Interviewer: The target is a NIPSNAP domain-containing protein: MKILQRGIMKIAPGKMAEAMELNQKLMAISSRYGMPTTGMRMYRPFTGGGDAMHTIVFELEWDSLTEMAAFYEKMMADPEWQAQMSEWDMVLENHQVELYSVMS

The starting antibody Fv, numbered sequentially along each chain, is: VH: QVQLVQSGAEVKKPGSSVKVSCKASGGVIKNYVMHWVRQAPGQGLEWMGGITRISGTADYNQRFKGRVTITADESTSTAYMELSSLRSEDTAVYYCARETSFGIFPIPLGYWGQGTLVTVSS VL: DIVMTQTPLSLSVTPGQPASISCRSSQSLLDFLLMNHLHWYLQKPGQSPQLLIYFGKYRASGVPDRFSGSGSGTDFTLKISRVEAEDVGVYYCMQSFTDLLTFGQGTKLEIK

The predicted pose of the binder on its target:
């Protein structure tokens, strides 16, 4: 059963460049552990209220919960990922993660 | 760095109430759960409850139901815990603790305040 | 309520020697992503608790690598490979598998 992971990030005013820099580091770490790239997308809201200007949406598709679990076990053990947690506290106003089963 | 600063020590009489504040600073995150944990002298840690800052929804340990009110002020990044009908057994250090905000699952008690001693003496 | 049981409740260790603390939960803390919702905290004398290990095995930022966590499901272990004077305090396990957070009783670590 395929799983869609959707991350919704609200970036603090004036922190977008810093957030994109942190995201580039996060992607480099993730690539070391084989993060799937099929179905990976990043969005900025085209229209919306005040929050839309500071929102980034990230989507990633997993072939299974088992694949997702294996990836995050390796990722979370990496000291570089562990260091990112405190850095993101300085740029994120809100972070939500949603998981959906993909209907076929 | 996220820092949690609590209000100062208090001495209270039995039957009164106390309200402890916890101000978060050093970070910009707005959507998190702030928890309250107490520790009686020489005892272990006991979770009292928590509040999601944005929604204002509070969950309580049933052992404290009816006596604990947890609130938050989003504009000042401050959470409050009020304990009513105080007894001598409520003498304890009261801690606020904030969850982490990044990752698939938050870590509930990632950052801690310095603690507030509340003494209830007859 | 999930009951968390720590053993031993007190531990005296010669500096440089290893230490091991056990934590057992009354039910499995393993989630659907195979993550254990078990965390370890240290409260040094006169200080607030601080996070040491999260999700059973991951060290918090700034925690020395002499600290390690292991175990899964209902049985968890915190190990210190070489105890130092600064490690003195009370160690707590805590579960977050349910909305009602519960702690173990604590394990007091002292230096001989």
């Amino acid at each position: 059963m395929k799983i869609l992971q959707r991350g919704i990030m609200k970036i603090a005013p004036g922190k977008m460049a810093e957030a994109m820099e942190l995201n580039q580091k996060l992607m480099a770490i993730s690539s070391r552990y084989g993060m799937p790239t099929t179905g990976m997308r990043m969005y900025r809201p085209f229209t919306g209220g005040g929050d839309a200007m500071h929102t980034i949406v990230f989507e990633l598709e997993w072939d299974s919960l088992t694949e997702m679990a294996a990836f995050y076990e390796k990722m979370m053990a990496d000291p570089e990922w562990q260091a990112q947690m405190s850095e993101w506290d300085m740029v994120l106003e809100n972070h939500q993660v949603e998981l959906y089963s993909v209907m076929s | 760095q996220v820092q949690l600063v609590q209000s100062g020590a208090e001495v209270k009489k039995p039957g009164s109430s106390v309200k402890v504040s916890c101000k978060a600073s050093g970070g910009v995150i707005k959507n998190y759960v702030m928890h309250w944990v107490r520790q009686a002298p020489g005892q272990g840690l006991e979770w009292m409850g928590g509040i999601t800052r944005i929604s204002g929804t509070a969950d309580y340990n049933q052992r404290f139901k009816g006596r604990v009110t947890i609130t938050a002020d989003e504009s000042t990044s401050t959470a409050y815990m009020e304990l009513s009908s105080l007894r001598s057994e409520d003498t304890a250090v009261y801690y606020c603790a904030r969850e982490t905000s990044f990752g698939i699952f938050p870590i509930p008690l990632g950052y801690w305040g310095q603690g507030t001693l509340v003494t209830v003496s007859s | 309520d999930i009951v968390m049981t720590q053993t031993p409740l007190s531990l005296s260790v010669t500096p440089g020697q290893p230490a091991s603390i056990s934590c057992r939960s009354s039910q499995s803390l393993l989630d659907f992503l195979l993550m254990n919702h078990l965390h370890w905290y240290l409260q040094k004398p006169g200080q607030s608790p601080q996070l040491l290990i999260y999700f059973g095995k991951y060290r918090a930022s700034g925690v020395p690598d002499r600290f390690s966590g292991s175990g899964s499901g209902t049985d968890f272990t915190l190990k210190i490979s070489r105890v130092e004077a600064e490690d003195v305090g009370v160690y707590y396990c805590m579960q977050s598998f349910t909305d009602l957070l519960t702690f173990g009783q604590g394990t007091k670590l002292e230096i001989k």

Designer: Every structure and binding effect here comes from a computational prediction, not a measurement.

Interviewer: Heavy-chain Val28 rests against target Ala12, Met90 and Val91. Does V28T make the predicted association less stable?

Designer: No, more stable, and this variant becomes the running best. Threonine only grazes target Leu92, so the contacts don't explain the gain.

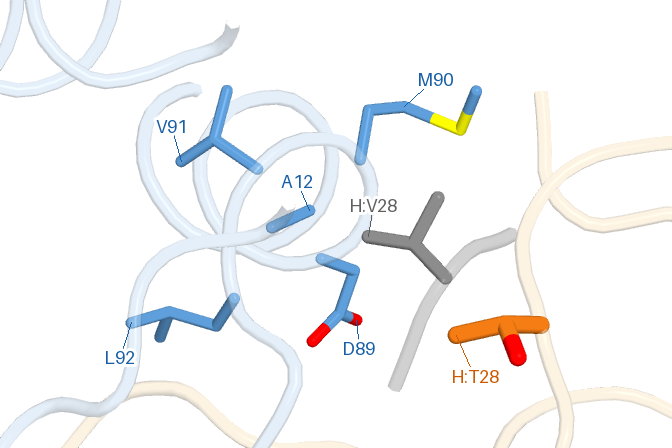
Heavy-chain V28T, old side chain gray and new orange, with target Ala12 and Asp89 to Leu92 in blue. Here and below, any dashes link polar atoms that lie close in one sampled model; the discussion ignores those that don't recur across predictions.

Interviewer: Light-chain Tyr58 lies on target Met76 and Ala77. Which way does predicted binding move with Y58F?

Designer: It stays flat, so the edit isn't kept. Phenylalanine retains both contacts and adds target Glu73, suggesting the hydroxyl is dispensable.

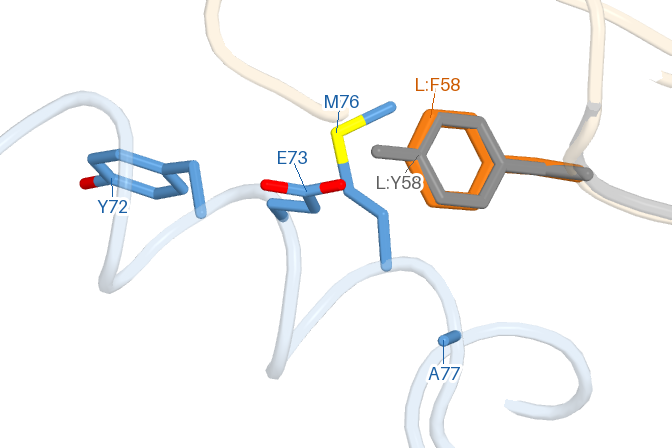
Light-chain Y58F with target Glu73, Met76 and Ala77.

Interviewer: Heavy-chain Ser101 hydrogen-bonds to target Asp89 and His95. Is S101I predicted to bind better?

Designer: No, comparably, and the running best stands. Isoleucine gives up Asp89 but leans on target Asn94 and His95, perhaps an even trade.

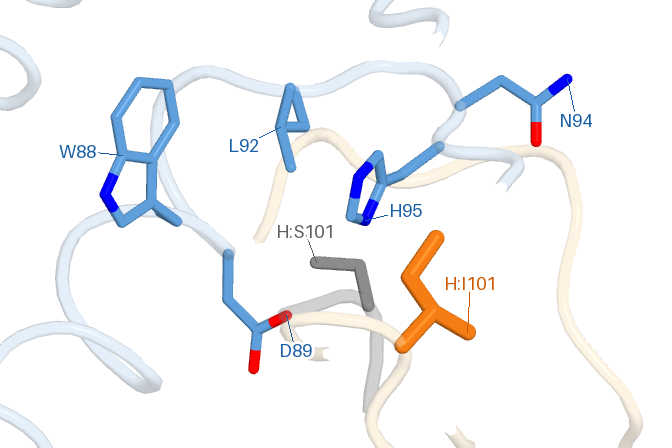
Heavy-chain S101I with target Asp89, Asn94 and His95.

Interviewer: Heavy-chain Y32K/S101Y replaces that serine and a tyrosine hydrogen-bonded to target Leu92's backbone. Is the modelled association less stable?

Designer: Yes, far less, with no reliable placement of the antibody. Crowding or the new charge could be responsible, but neither edit is isolated.

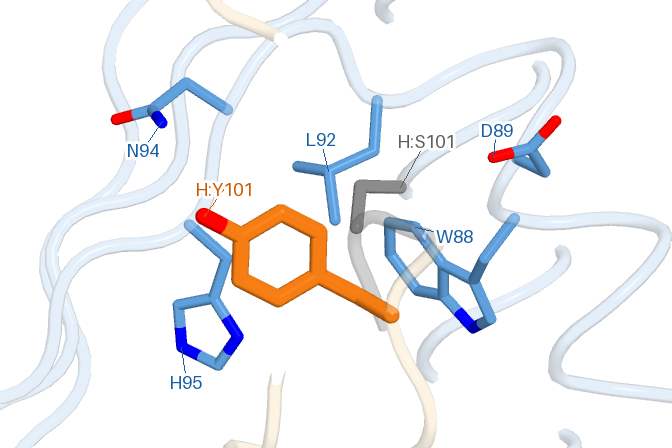
Heavy-chain S101Y with target Asp89, Leu92 and His95.

Interviewer: Heavy-chain Phe102 nestles among target Leu26, Trp81, Gln84, Met85 and Trp88. Where does F102Q send predicted binding?

Designer: Sharply downward, leaving no trustworthy pose. Polar glutamine is probably a poor substitute for a ring in this largely hydrophobic pocket.

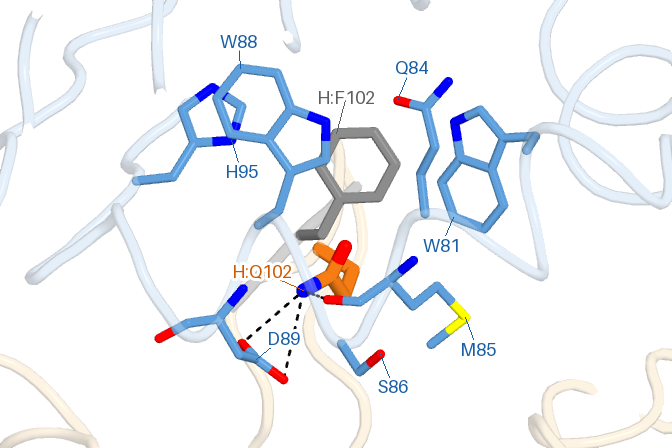
Heavy-chain F102Q with target Trp81, Met85 and Trp88.

Interviewer: Light-chain Tyr58 covers target Met76 and Ala77, and light-chain Arg59's backbone bonds to target Gln82. Is Y58L/R59Q predicted to bind better?

Designer: No, far worse, and its position on the target is uncertain. Losing the flat ring may matter, but so may losing the arginine.

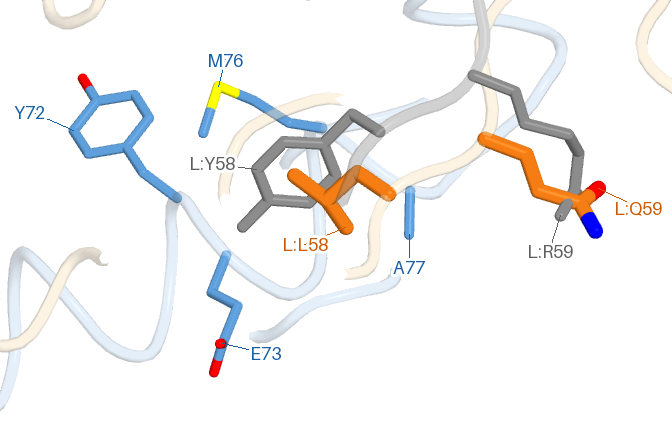
Light-chain Y58L/R59Q with target Glu73, Met76 and Ala77.

Interviewer: In the running best, heavy-chain Ile29 has no consistent contact, and heavy-chain Asn31 touches target Asn94. Does I29R/N31D destabilize the predicted complex?

Designer: No, it becomes more stable, and both edits carry forward. Arginine forms a salt bridge with target Asp89 and pairs backbones with Leu92, while aspartate hydrogen-bonds to target His95's backbone. Together they may anchor the loop, although heavy-chain Tyr32 and Ser101 lose hydrogen bonds.

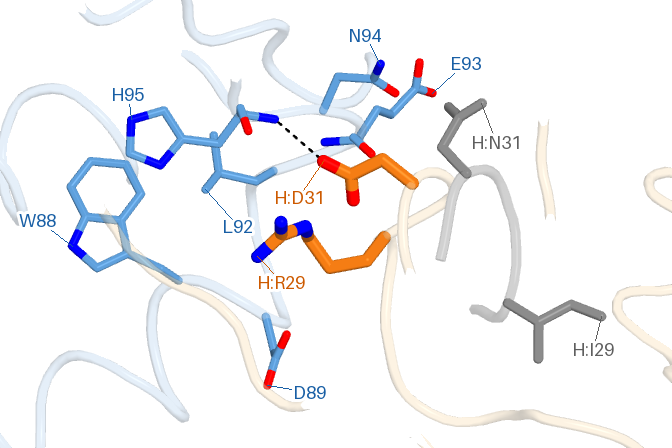
Heavy-chain I29R/N31D with target Asp89, Leu92 and His95, the old binder overlaid on the new pose.

Interviewer: Heavy-chain R29Y/F105L replaces that arginine and a phenylalanine lying against target Tyr72 and Met76. Which direction does predicted binding move?

Designer: Steeply downward. Tyrosine lies along target Leu92 to Asn94 without the salt bridge, and leucine finds no lasting contact. Either loss could contribute.

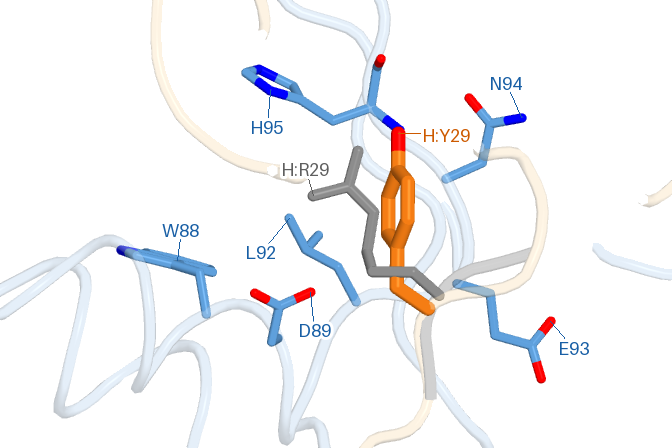
Heavy-chain R29Y with target Asp89 and Leu92 to His95.

Interviewer: Light-chain Tyr54, in the framework, touches target Met76 and Met85, and light-chain Tyr58 now hydrogen-bonds to target Glu73's backbone. Is Y54L/Y58F the better predicted binder?

Designer: Yes, and it becomes the running best. Leucine only brushes target Gln82, phenylalanine keeps the ring's packing, and heavy-chain Ile104 gains target Met68. Y58F alone is neutral in the earlier variant, so the smaller leucine, or the combination, may let the interface settle differently.

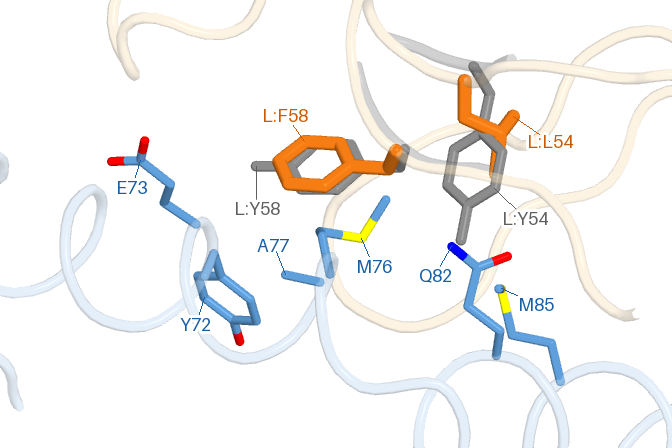
Light-chain Y54L/Y58F with target Glu73, Met76, Gln82 and Met85.

Interviewer: Heavy-chain Gly27 skims target Asp89 and Met90. Does G27P make the modelled association less stable?

Designer: Yes, much less. Proline presses on Asp89, but heavy-chain Thr28 and Lys30 lose contacts. The loop probably needs glycine's backbone freedom.

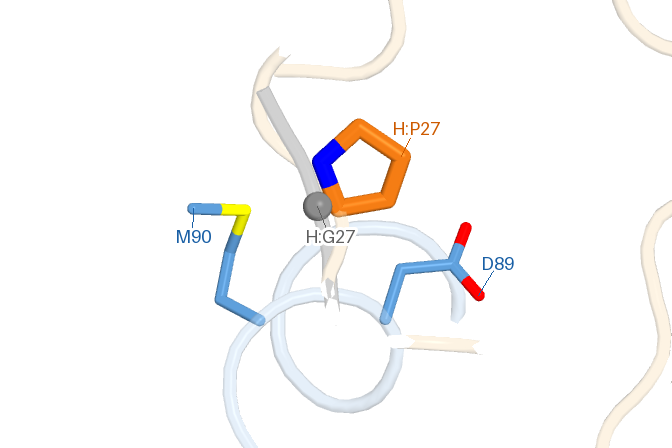
Heavy-chain G27P with target Asp89 and Met90.

Interviewer: Heavy-chain Asp31 bonds to the backbone of target Glu93 and His95, and heavy-chain Ile104 meets target Met68, Tyr72 and Val97. Where does D31N/I104P take predicted binding?

Designer: Far downward. Asparagine loses both bonds. Proline keeps isoleucine's partners, but heavy-chain Phe102 and Ile107 lose target Trp88 and Met85 respectively, so both loops may be disturbed.

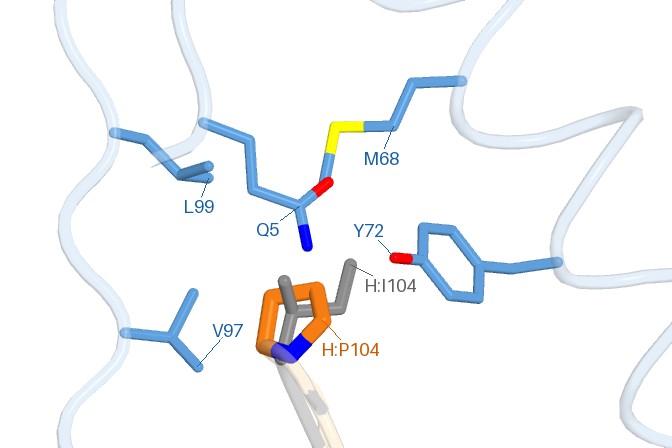
Heavy-chain I104P with target Met68, Tyr72 and Val97.

Interviewer: Heavy-chain Thr28 now hydrogen-bonds to the backbone of target Asp89, Val91 and Leu92, and light-chain Met35 touches target Met76. Is T28V/M35I predicted to bind better?

Designer: No, far worse. Valine packs broadly but lacks the bonding hydroxyl, and isoleucine hardly reaches Met76. Both changes plausibly cost something.

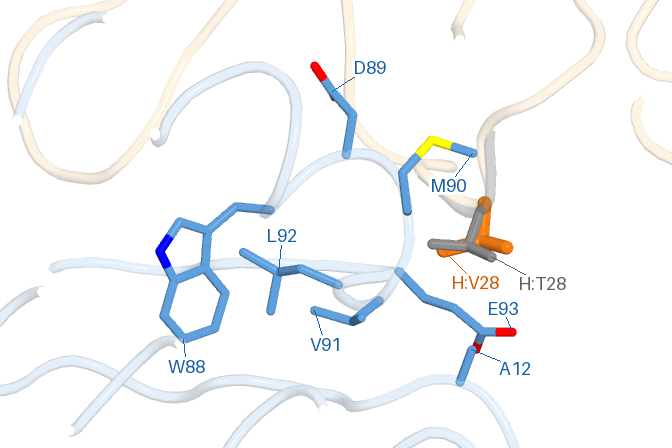
Heavy-chain T28V with target Ala12, Asp89, Val91 and Leu92.

Interviewer: Light-chain Leu33 sits against target Met68. Does L33F make the predicted association less stable?

Designer: Yes. The ring adds target Leu65 and Leu99, but light-chain Phe32 loses Leu99. The neighbouring rings may compete for one patch.

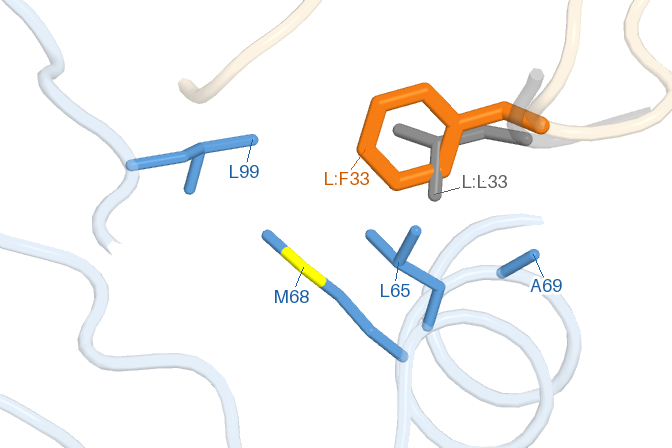
Light-chain L33F with target Leu65, Met68 and Leu99.

Interviewer: Heavy-chain Gly27 lies near target Asp89 and Met90, and heavy-chain Arg29 contacts target Asp89 and Leu92. Which way does computed binding move with G27E/R29W?

Designer: Strongly downward. Tryptophan spreads along target Leu92 to His95, while heavy-chain Asp31 loses its His95 bond. Glutamate sits near target Asp89, so charge repulsion may contribute too.

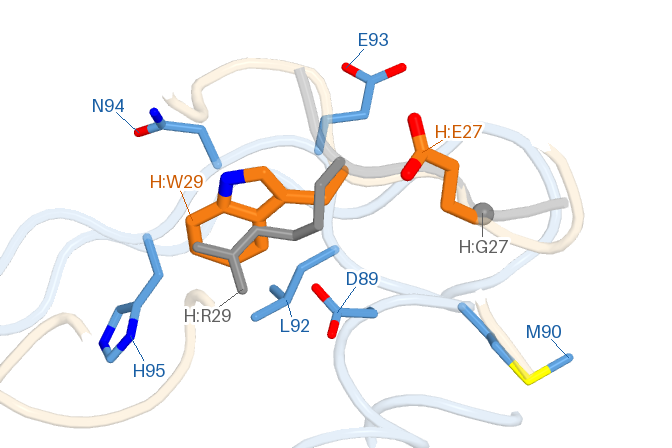
Heavy-chain G27E/R29W with target Asp89, Met90 and Leu92 to His95.

Interviewer: Heavy-chain Gly26 grazes target Met90, and heavy-chain Gly103 grazes target His95 and Val97. Is G26E/G103P the better predicted binder?

Designer: No, it's worse. Glutamate stays peripheral and proline meets target Trp81, but heavy-chain Phe102 and Ile107 again lose target Trp88 and Met85. Proline may distort their loop, though it isn't isolated.

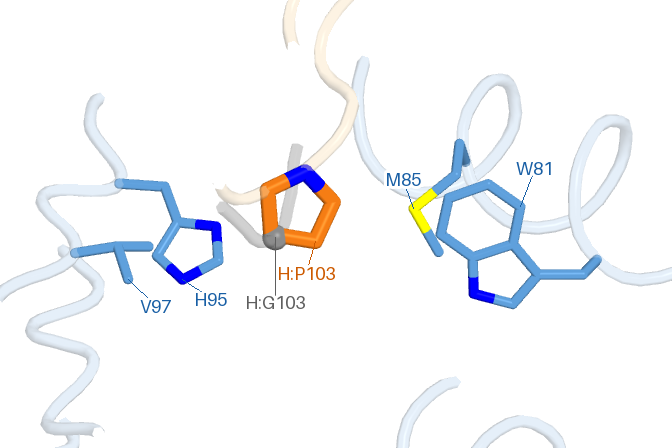
Heavy-chain G103P with target Trp81, Met85, His95 and Val97.

Interviewer: Heavy-chain Thr28 bonds to the target backbone, while light-chain Ser61 just reaches target Gln82. Does T28I/S61Q destabilize the modelled complex?

Designer: Yes, greatly. Glutamine makes only glancing contacts. Isoleucine rests on target Met90 to Leu92 without the hydroxyl's bonds, and heavy-chain Arg29 loses its backbone pairing. That echoes the valine variant, making threonine's loss the likelier cause.

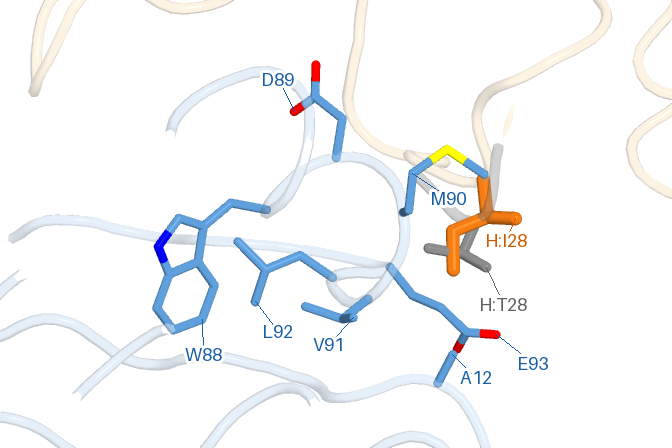
Heavy-chain T28I with target Ala12 and Asp89 to Leu92.

Interviewer: Heavy-chain Arg29 contacts target Asp89 and Leu92, and heavy-chain Asp31 contacts target Glu93 to His95. Where does R29A/D31N move predicted binding?

Designer: Essentially nowhere, so the running best stays. Both positions keep their backbone pairing, asparagine hydrogen-bonds to target Asn94, and heavy-chain Ser101 regains target Asp89. Neither charge seems essential here, which also points toward proline as the trouble in D31N/I104P.

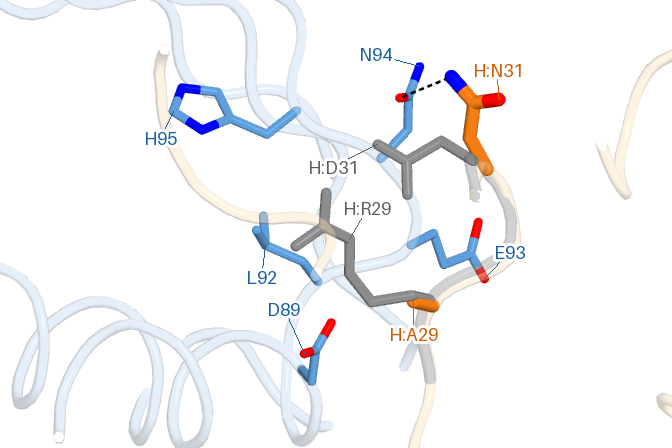
Heavy-chain R29A/D31N with target Asp89 and Leu92 to His95.

Interviewer: Which variant is best overall?

Designer: The one carrying heavy-chain V28T/I29R/N31D and light-chain Y54L/Y58F. It is predicted to bind far better than the start, with moderate confidence in its interface: VH: QVQLVQSGAEVKKPGSSVKVSCKASGGTRKDYVMHWVRQAPGQGLEWMGGITRISGTADYNQRFKGRVTITADESTSTAYMELSSLRSEDTAVYYCARETSFGIFPIPLGYWGQGTLVTVSS VL: DIVMTQTPLSLSVTPGQPASISCRSSQSLLDFLLMNHLHWYLQKPGQSPQLLILFGKFRASGVPDRFSGSGSGTDFTLKISRVEAEDVGVYYCMQSFTDLLTFGQGTKLEIK

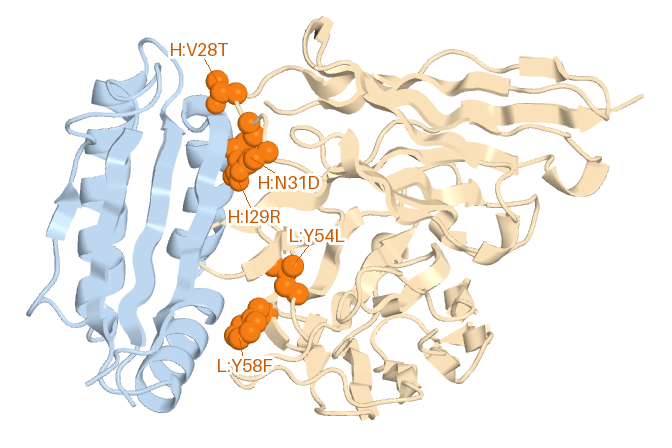
The final complex, target pale blue and binder pale orange, with side chains changed from the start as orange spheres.

Interviewer: What does this target want from a binder?

Designer: Along target Asp89 to His95, the predictions favor a loop that hydrogen-bonds to the backbone, with flexible glycine at heavy-chain 27 and threonine's hydroxyl at 28. Heavy-chain 29 and 31 accept arginine with aspartate, or alanine with asparagine. Heavy-chain Lys30 and Arg98 and light-chain Lys57 meet target Glu93, Asp89 and Glu73 respectively, though no variant tests those salt bridges.

On the hydrophobic surface, they favor heavy-chain Phe102 among target Trp81, Met85 and Trp88, with nonpolar heavy-chain Ile104 and Phe105 around target Tyr72. They also favor a ring at light-chain 58 over target Met76, alongside leucines at light-chain 33 and 54.

They disfavor proline at heavy-chain 27, glutamine at heavy-chain 102 and phenylalanine at light-chain 33. Paired edits suggest, less firmly, avoiding aromatics at heavy-chain 29 and prolines at heavy-chain 103 or 104. Extra packing seems to offer little when it costs neighbouring residues their contacts.